Biochemist: Here are the two chains. The target is a DUF1824 family protein from bacteria, and the binder is an 83-residue minibinder.
Target: MTETIATRPLSEAERRLAQWMLEQGGPAASSFLEQLACAEATMWRCACGCASFDFKVTGQPVAPPGVGLLGDFMVDEGADSYGVFIYQSDGILSGVEVYGLGGDAPKTLPEPQQLRPLPLGVLG
Starting binder: QNELERVLREAYLKIAKKNPEYEDLIREVFEVIINYPDIENISLEELASKVSTRMGLSRENRRIFSKAYLQFRYAISQYLASQ

Structure prediction before any mutation:
């Protein structure tokens, strides 16, 4: 193994949320559960301080640039609603992003039971 | 039609105001979206390809690009629900 970067273990919240989202996404998303089992987080932190994180999957290179959605959701908090998505690139589990829909991106991850599908009439 | 474009422009302005370092990237996403003949069928990968032809996508730009796209999708869905 010649490619290394600094990593940290996923927190319990990070692992729980990622697992739930992959389980909700059907067979394509569920196939990434094996990668999640071997995943840590990179040391990257968003400058905004939000709860977004990147994966590093043991035995895989860092995922290349790109966003292949595996699941996208929202948390309905009225004016403070926000979105959450999990994605892959080139077959490698890449990250979980949180982002604001009415306010700022959250600084802590939601619990899985707070998630709802992101409404999109044509795709929904 | 003009109303949807207005909704998207308002979303663009909010996103750009919160992410001033990425205003050019967010503007490119907005312009691709408003000029796409069937916005509901454009994928993130297709949109990323169109934007990256004009600009590079680094790890940081990729995150901002995806957030902007999903915020535009949310704005569209709210507009449609209000019709």
């Amino acid at each position: 193994m010649t490619e290394t970067i600094a990593t940290r273990p996923l927190s319990e919240a990070e692992r729980r949320l990622a697992q739930w989202m992959l389980e909700q996404g059907g067979p394509a998303a569920s196939s990434f559960l094996e990668q999640l089992a071997c995943a840590e987080a990179t040391m990257w932190r968003c400058a905004c301080g939000c709860a977004s994180f990147d994966f590093k999957v043991t035995g895989q290179p860092v995922a290349p640039p790109g966003v292949g959605l595996l699941g996208d959701f929202m948390v309905d908090e009225g004016a403070d609603s926000y979105g959450v998505f999990i994605y892959q690139s080139d077959g490698i589990l890449s990250g979980v992003e949180v982002y604001g829909l009415g306010g700022d991106a959250p600084k802590t991850l939601p619990e899985p039971q707070q998630l709802r599908p992101l409404p999109l009439g044509v795709l929904g | 039609q003009n109303e949807l474009e207005r909704v998207l422009r308002e979303a663009y302005l909010k996103i750009a105001k919160k992410n001033p370092e990425y205003e050019d990237l967010i503007r490119e996403v907005f312009e691709v979206i408003i000029n796409y003949p069937d916005i509901e069928n454009i994928s993130l990968e297709e949109l990323a390809s169109k934007v990256s032809t004009r600009m590079g996508l680094s790890r940081e730009n990729r995150r901002i690009f995806s957030k902007a796209y999903l915020q535009f999708r949310y704005a569209i869905s709210q507009y449609l629900a209000s019709q």
Where on the target does the binder sit?

Structural biologist: On a face made of strands and loops. Part of it is greasy or aromatic, with target V67, L69, M74, F85, Y99, L101, P119 and L120, and part is acidic, with target D54, D72, E97 and D104. Helix 4 of the binder does most of the work. Its R59 pairs with D54, R63 and K67 with E97, and R73 with D72, while L70, Y74 and S77 lie against the greasy part. K18 in helix 1 reaches D104, and L44 in helix 3 touches V67 and L69. These structures are computed, and so is every binding outcome, judged by how a model rates the interface; nothing here is measured.

Biochemist: Take E40N+L44A, with E40 in a loop and L44 in helix 3. Is binding to the target diminished in this mutant?

Structural biologist: Yes, it is predicted to be diminished, so the working design stays as it is. Binder E40 only grazes target V122 and L123, whereas L44 rests against V67 and L69. The model finds no dependable pose for the mutant, so its new contacts can't be read. Alanine probably offers those two target residues too little greasy surface, though the pair isn't tested apart.

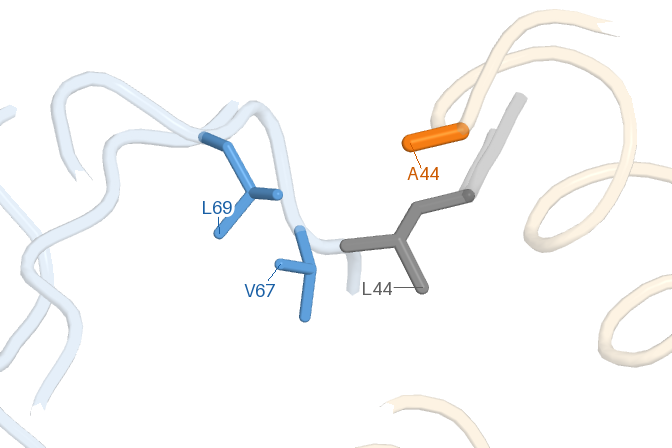
L44A beside target V67 and L69, with the old side chain gray, the new one orange and the target blue, laid onto the earlier design's pose. Throughout, dashed lines are the polar contacts of just the one model drawn; the text counts only contacts that most of the models share.

Biochemist: Next is K67L+Y74V, both in helix 4. Would you expect this mutant to bind the target less well than the working design?

Structural biologist: Yes, weaker binding is predicted, and neither replacement is kept. K67 forms a salt bridge with target E97 and lies on Y99, while Y74 covers M74, L101 and P119. How the mutant docks is uncertain. One likely factor is that leucine has no charge to offer E97, but Y74V may share the blame.

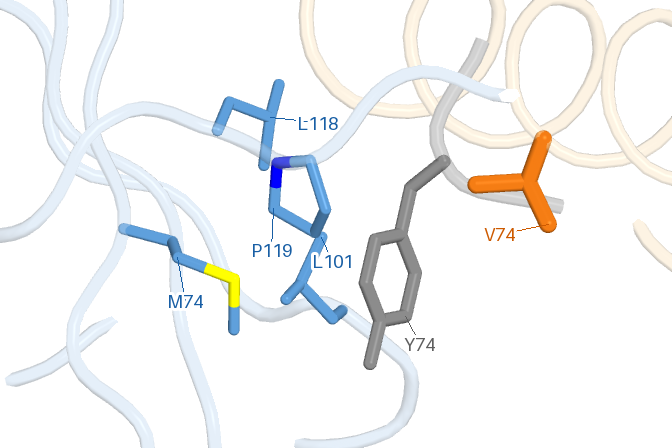
Y74V near target M74, L101, L118 and P119.

Biochemist: K67E+R73N changes two positive residues of helix 4. Is it deleterious to binding of the target?

Structural biologist: Yes, deleterious by prediction, and the working design is unchanged. K67 has its salt bridge with target E97, and R73 has one with D72 as well as contact with L120. No trustworthy arrangement emerges for E67 or N73. Glutamate would bring a negative charge towards the negative E97, which probably hurts.

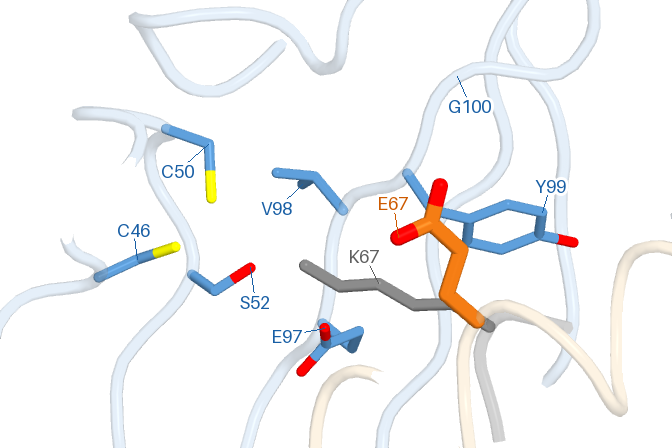
K67E with target C46, C50, S52, E97, V98, Y99 and G100.

Biochemist: R63F+Q71S, again in helix 4: good idea or bad idea for binding?

Structural biologist: Bad idea; predicted binding drops, and both replacements are dropped too. R63 lies against target W44 and E97 and pairs with E97, while Q71 rests on Y99. The mutant's pose is too unsure to show what replaces those contacts. Phenylalanine can't form the salt bridge, which may be the main loss, but Q71S isn't ruled out.

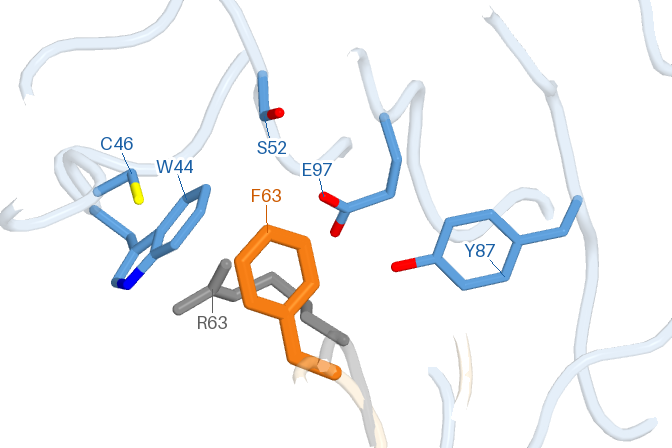
R63F near target W44, C46, S52, Y87 and E97, laid onto the earlier design's pose.

Biochemist: In E60D+R73F, one acid is shortened and an arginine becomes aromatic. Is binding diminished in this mutant?

Structural biologist: Yes, the prediction is diminished binding, and the working design stands. Binder E60 makes only slight contact with target W44, so it has little to lose. R73 has more, with its salt bridge to D72 and its contact with L120. The model can't place the mutant reliably. Phenylalanine has no charge for D72, a plausible though unproven cause.

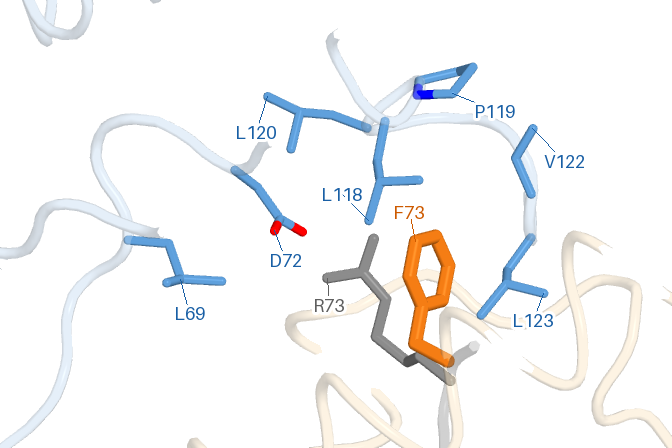
R73F near target L69, D72, L118, P119, L120, V122 and L123.

Biochemist: Y74F+S77V is a gentler pair: one hydroxyl removed, and one small polar residue made greasy. Would you expect it to bind less well than the working design?

Structural biologist: Yes, weaker binding is predicted, and the pair is not adopted. Y74 covers target M74, L101 and P119, and S77 also touches P119. Greasy replacements might seem at home there, yet the mutant has no settled pose. The contacts don't explain the drop.

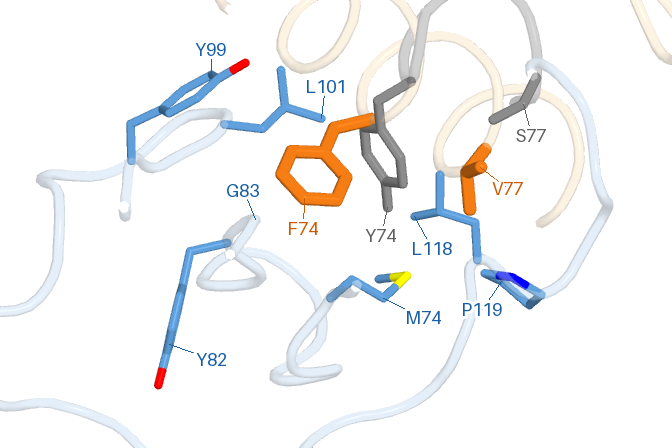
Y74F and S77V near target M74, Y82, G83, Y99, L101, L118 and P119.

Biochemist: E40P+R63E puts a proline in the loop and reverses a charge in helix 4. Is it deleterious?

Structural biologist: Yes, it is predicted to be deleterious, so we keep the working design. E40 has only a light touch on target V122 and L123. R63 is the one with a salt bridge to E97. The mutant's placement is unreliable, but a glutamate at 63 would probably be repelled by E97.

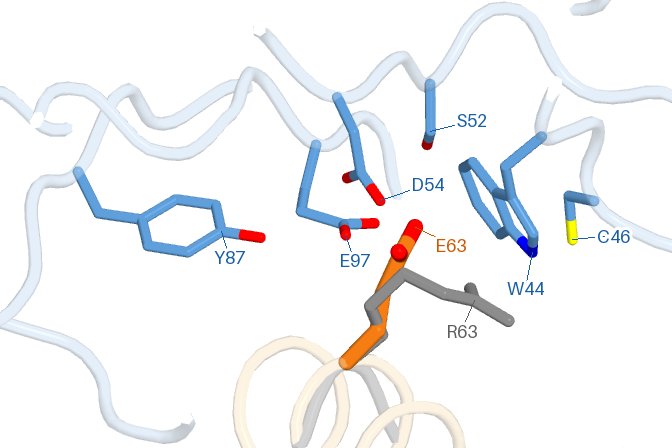
R63E near target W44, C46, S52, D54, Y87 and E97, laid onto the earlier design's pose.

Biochemist: And L44K+E45Y, neighbours in helix 3: good idea or bad idea?

Structural biologist: Bad idea; affinity is predicted to fall, and neither replacement goes forward. L44 rests on target V67 and L69, while E45 has no lasting contact with the target. No firm pose shows where K44 or Y45 ends up, so the contacts can't say which one does the harm.

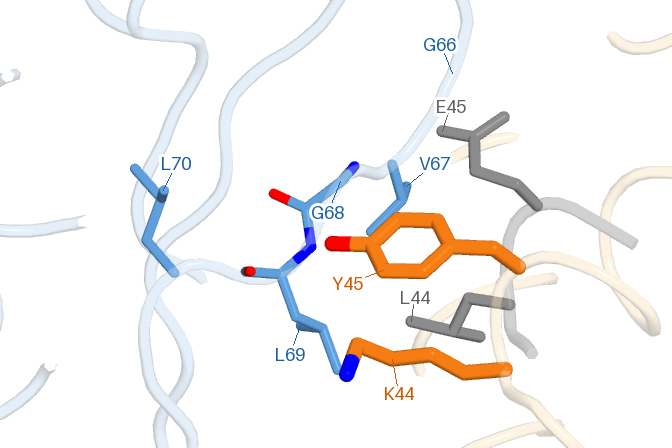
L44K and E45Y near target G66, V67, G68, L69 and L70, laid onto the earlier design's pose.

Biochemist: R63M+Y74I places two greasy side chains in helix 4. Is binding diminished?

Structural biologist: Yes, diminished in the prediction, and the working design is retained. R63 gives up its salt bridge with target E97, and Y74 its place against M74, L101 and P119. What the new side chains touch is unclear. Methionine is long but uncharged, so the missing charge is a reasonable suspect, alongside the change at 74.

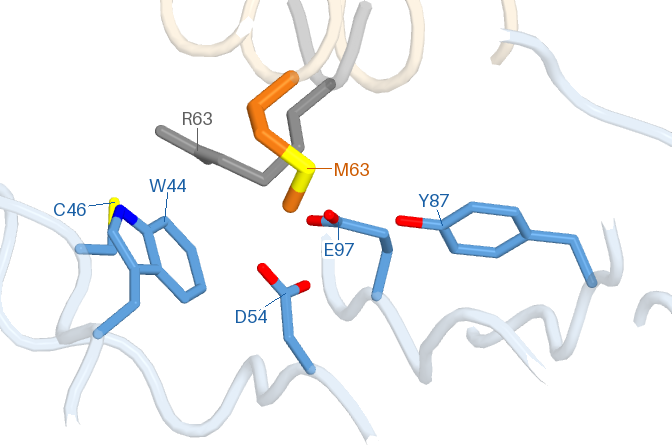
R63M near target W44, C46, D54, Y87 and E97, laid onto the earlier design's pose.

Biochemist: R63I+R73W replaces two arginines at once. Would you expect this mutant to bind less well?

Structural biologist: Yes, weaker binding is predicted, and both arginines stay. In the working design R63 pairs with target E97 and R73 with D72. The mutant comes back without a convincing pose. It has two fewer positive charges facing an acidic site, which probably matters, though the share of each is unknown.

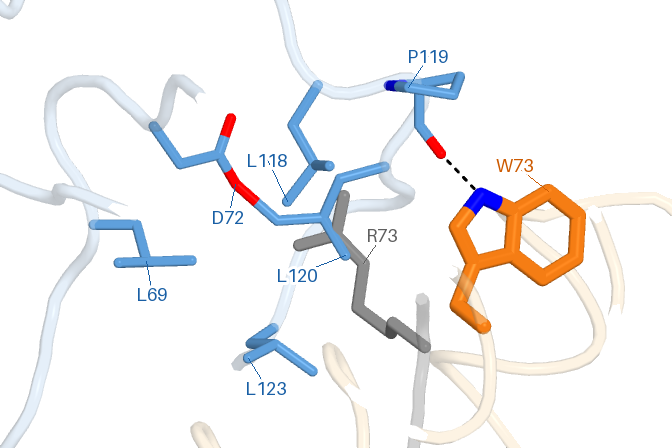
R73W near target L69, D72, L118, P119, L120 and L123.

Biochemist: L57I+R62W changes a loop residue and one at the start of helix 4. Is it deleterious to binding?

Structural biologist: No; it is predicted to be advantageous, and by a large margin. Both replacements are carried forward. I57 merely brushes target P65, as L57 did. W62 covers the same P65, G66 and V67 that R62 did. Nearby, R59 gains a hydrogen bond to S94, L70 reaches L118, and R73 exchanges its salt bridge with D72 for a hydrogen bond to the backbone of L120. A broad aromatic ring probably suits that proline-glycine-valine stretch, but L57I isn't tested separately.

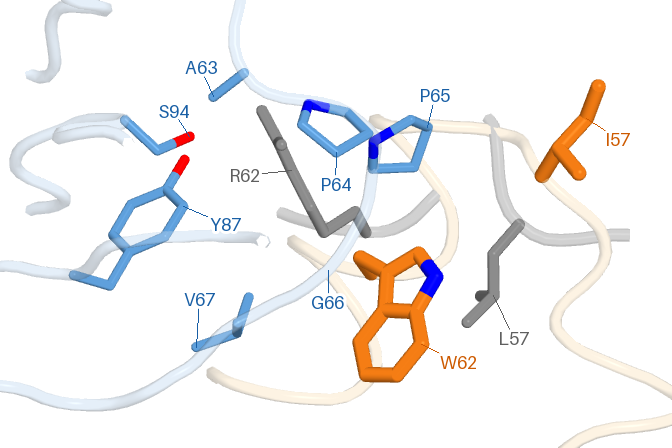
R62W and L57I near target A63, P64, P65, G66, V67, Y87 and S94.

Biochemist: With I57 and W62 in place, consider R63Y+S66L: good idea or bad idea?

Structural biologist: Bad idea; predicted binding drops steeply, and the working design keeps R63 and S66. R63 now pairs with both target D54 and E97, and S66 sits on V67. The mutant has no dependable pose. Tyrosine can't supply the positive charge those two acids face, though the bulkier L66 may also contribute.

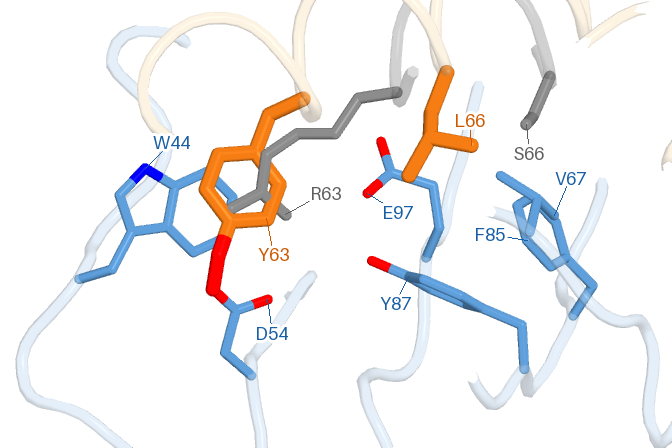
R63Y and S66L near target W44, D54, V67, F85, Y87 and E97.

Biochemist: L44R+R63K adds a charge in helix 3 and swaps one positive residue for another in helix 4. Is binding diminished?

Structural biologist: No, it is predicted to be undiminished, about level with the working design, which therefore stays as it was. R44 still lies on target V67 and L69 and adds a hydrogen bond to the backbone of V67. K63 keeps its salt bridges with D54 and E97 but loses W44, and W62 loses V67. Keeping the charge at 63 probably helps binding hold.

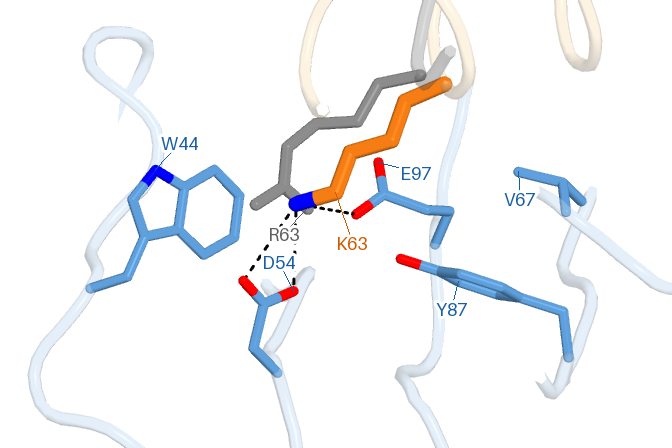
R63K near target W44, D54, V67, Y87 and E97.

Biochemist: R63H+Y74W puts two ring-bearing side chains in helix 4. Would you expect it to bind less well than the working design?

Structural biologist: Yes, much weaker binding is predicted, and neither replacement is kept. R63 bridges target D54 and E97, while Y74 covers M74, L101 and P119. The mutant can't be placed with confidence. Histidine is mostly uncharged near neutral pH, so it is probably a poor partner for two acids, but the larger W74 could matter as well.

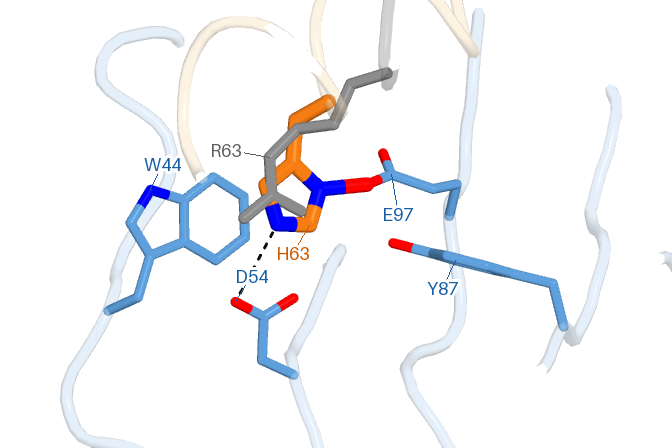
R63H near target W44, D54, Y87 and E97.

Biochemist: R59F+L70A is also in helix 4. Is it deleterious?

Structural biologist: Yes, strongly deleterious by prediction, and the working design is unchanged. R59 hydrogen-bonds to target S94 and to the backbone of A63; F59 holds on to nothing steadily. L70 touches F85, Y99 and L118, but A70 keeps only Y99. R63 picks up a hydrogen bond to Y87, which evidently doesn't make up for it. Both positions lose contact, so the cause is probably shared.

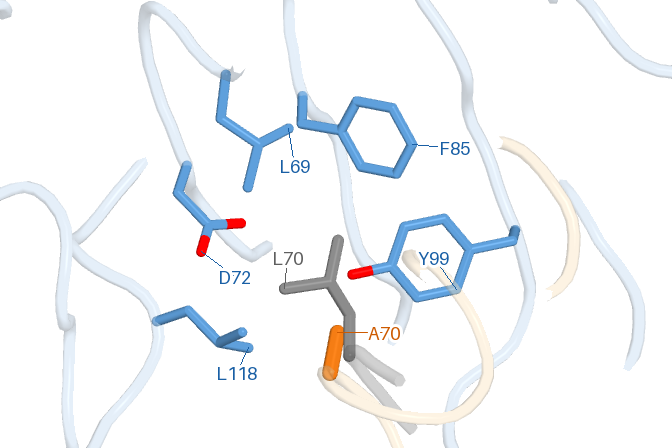
L70A near target L69, D72, F85, Y99 and L118.

Biochemist: What about R59I+S77D: good idea or bad idea?

Structural biologist: Bad idea; binding is predicted to drop, and the pair is set aside. I59 can't form the hydrogen bonds R59 makes to target S94 and the A63 backbone, and it only skims P65, G66 and Y87. D77 still touches P119 and L120, as S77 does. However, L70 loses L118 and R73 loses L120 altogether. The lost hydrogen bonds are a likely cause, with S77D not excluded.

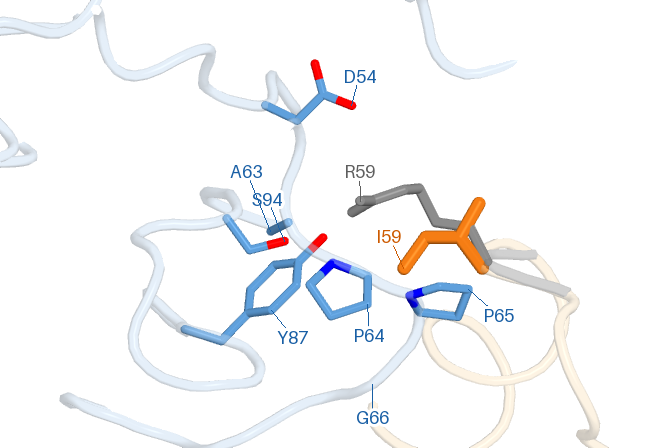
R59I near target D54, A63, P64, P65, G66, Y87 and S94.

Biochemist: K18R+Y74V pairs a like-for-like charge in helix 1 with a smaller side chain in helix 4. Is binding diminished?

Structural biologist: Yes, it is predicted to be greatly diminished, so K18 and Y74 remain. K18 has a salt bridge with target D104 and a hydrogen bond to the backbone of G103; R18 keeps only the salt bridge. V74 holds L101 and gains L118, but loses M74 and P119. Valine is probably too small to cover what tyrosine covers, though K18R may add to the loss.

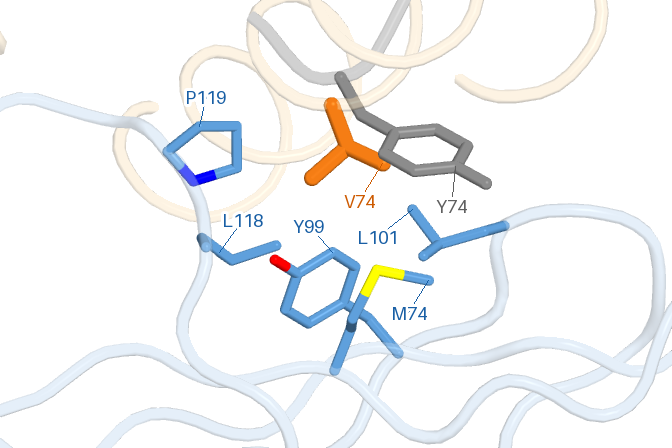
Y74V near target M74, Y99, L101, L118 and P119.

Biochemist: K18Q+R73W removes a positive charge from each of two helices. Would you expect this mutant to bind less well?

Structural biologist: Yes, far weaker binding is predicted, and the working design stands. Q18 hardly reaches target G103 and D104, and being neutral it can't form the salt bridge. W73 still touches L120 but hydrogen-bonds to the backbone of P119 instead of L120. R59 gains a hydrogen bond to the backbone of S94, while L70 loses L118. Losing the charge at 18 probably hurts, but R73W isn't cleared.

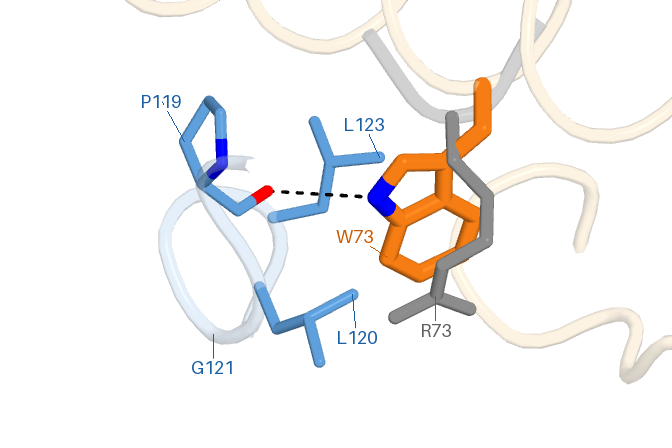
R73W near target P119, L120, G121 and L123.

Biochemist: Then K18R+R63K, which swaps arginine and lysine in both directions. Is it deleterious?

Structural biologist: No; it is predicted to be advantageous, by a clear margin, and both replacements are carried forward. R18 keeps the hydrogen bond to the backbone of target G103 but gives up the salt bridge with D104. K63 keeps its salt bridges with D54 and E97 and loses W44. On paper those are small losses, so the contacts don't explain the gain, and neither replacement can claim it alone.

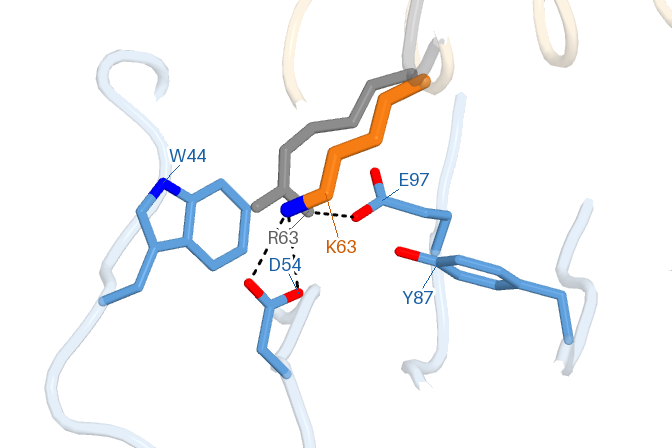
R63K near target W44, D54, Y87 and E97.

Biochemist: Which design comes out on top?

Structural biologist: This last mutant, with K18R, L57I, R62W and R63K together. It is predicted to bind far better than the starting binder.
Final binder: QNELERVLREAYLKIAKRNPEYEDLIREVFEVIINYPDIENISLEELASKVSTRMGISRENWKIFSKAYLQFRYAISQYLASQ

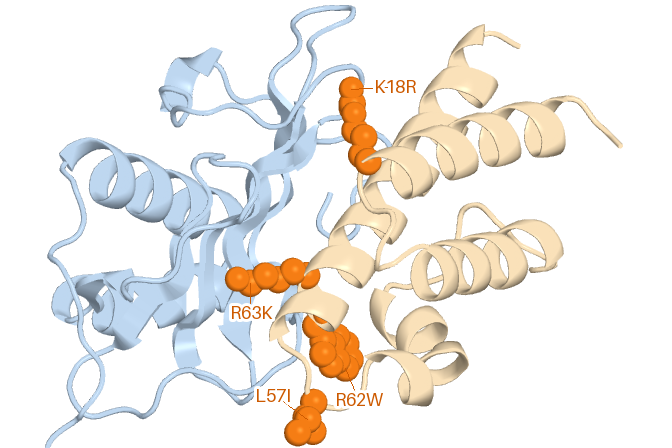
The whole final complex, target pale blue and binder pale orange, with the side chains that differ from the start as orange spheres.

Biochemist: So what does this target want from a binder?

Structural biologist: The predictions favor a helix that matches charge with charge and grease with grease. Position 63 gives the clearest lesson: it faces target D54 and E97 and favors a positive side chain. Lysine there appears only in mutants predicted to hold or improve, while F, M, I, Y, H and E all appear in mutants predicted to do worse. Lysine at 67, beside E97, fits the same idea, since L and E both come with predicted losses.

At 59, arginine is favored for its polar contacts with D54, S94 and the A63 backbone; F and I both go with a predicted drop. At 73, arginine is favored over N, F and W, and its hydrogen bond to the L120 backbone seems to serve without the D72 salt bridge. At 18, a positive residue looks safer than glutamine, though arginine there has mixed results.

For the greasy part, tyrosine at 74 is favored over V, F, I and W, and leucine at 70 over alanine. Tryptophan at 62, against P65 and G66, comes with the largest predicted gain. Position 44 is less settled: leucine works in the model, A and K accompany predicted losses, and R holds level.

What to avoid, then, is negative or neutral side chains facing the acids, and a shrunken contact at 70 or 74. Changing the serines at 66 and 77 also goes with predicted losses. Nearly all of this comes from paired replacements, so treat single-residue blame as tentative. Whether any of these designs truly binds is still unknown.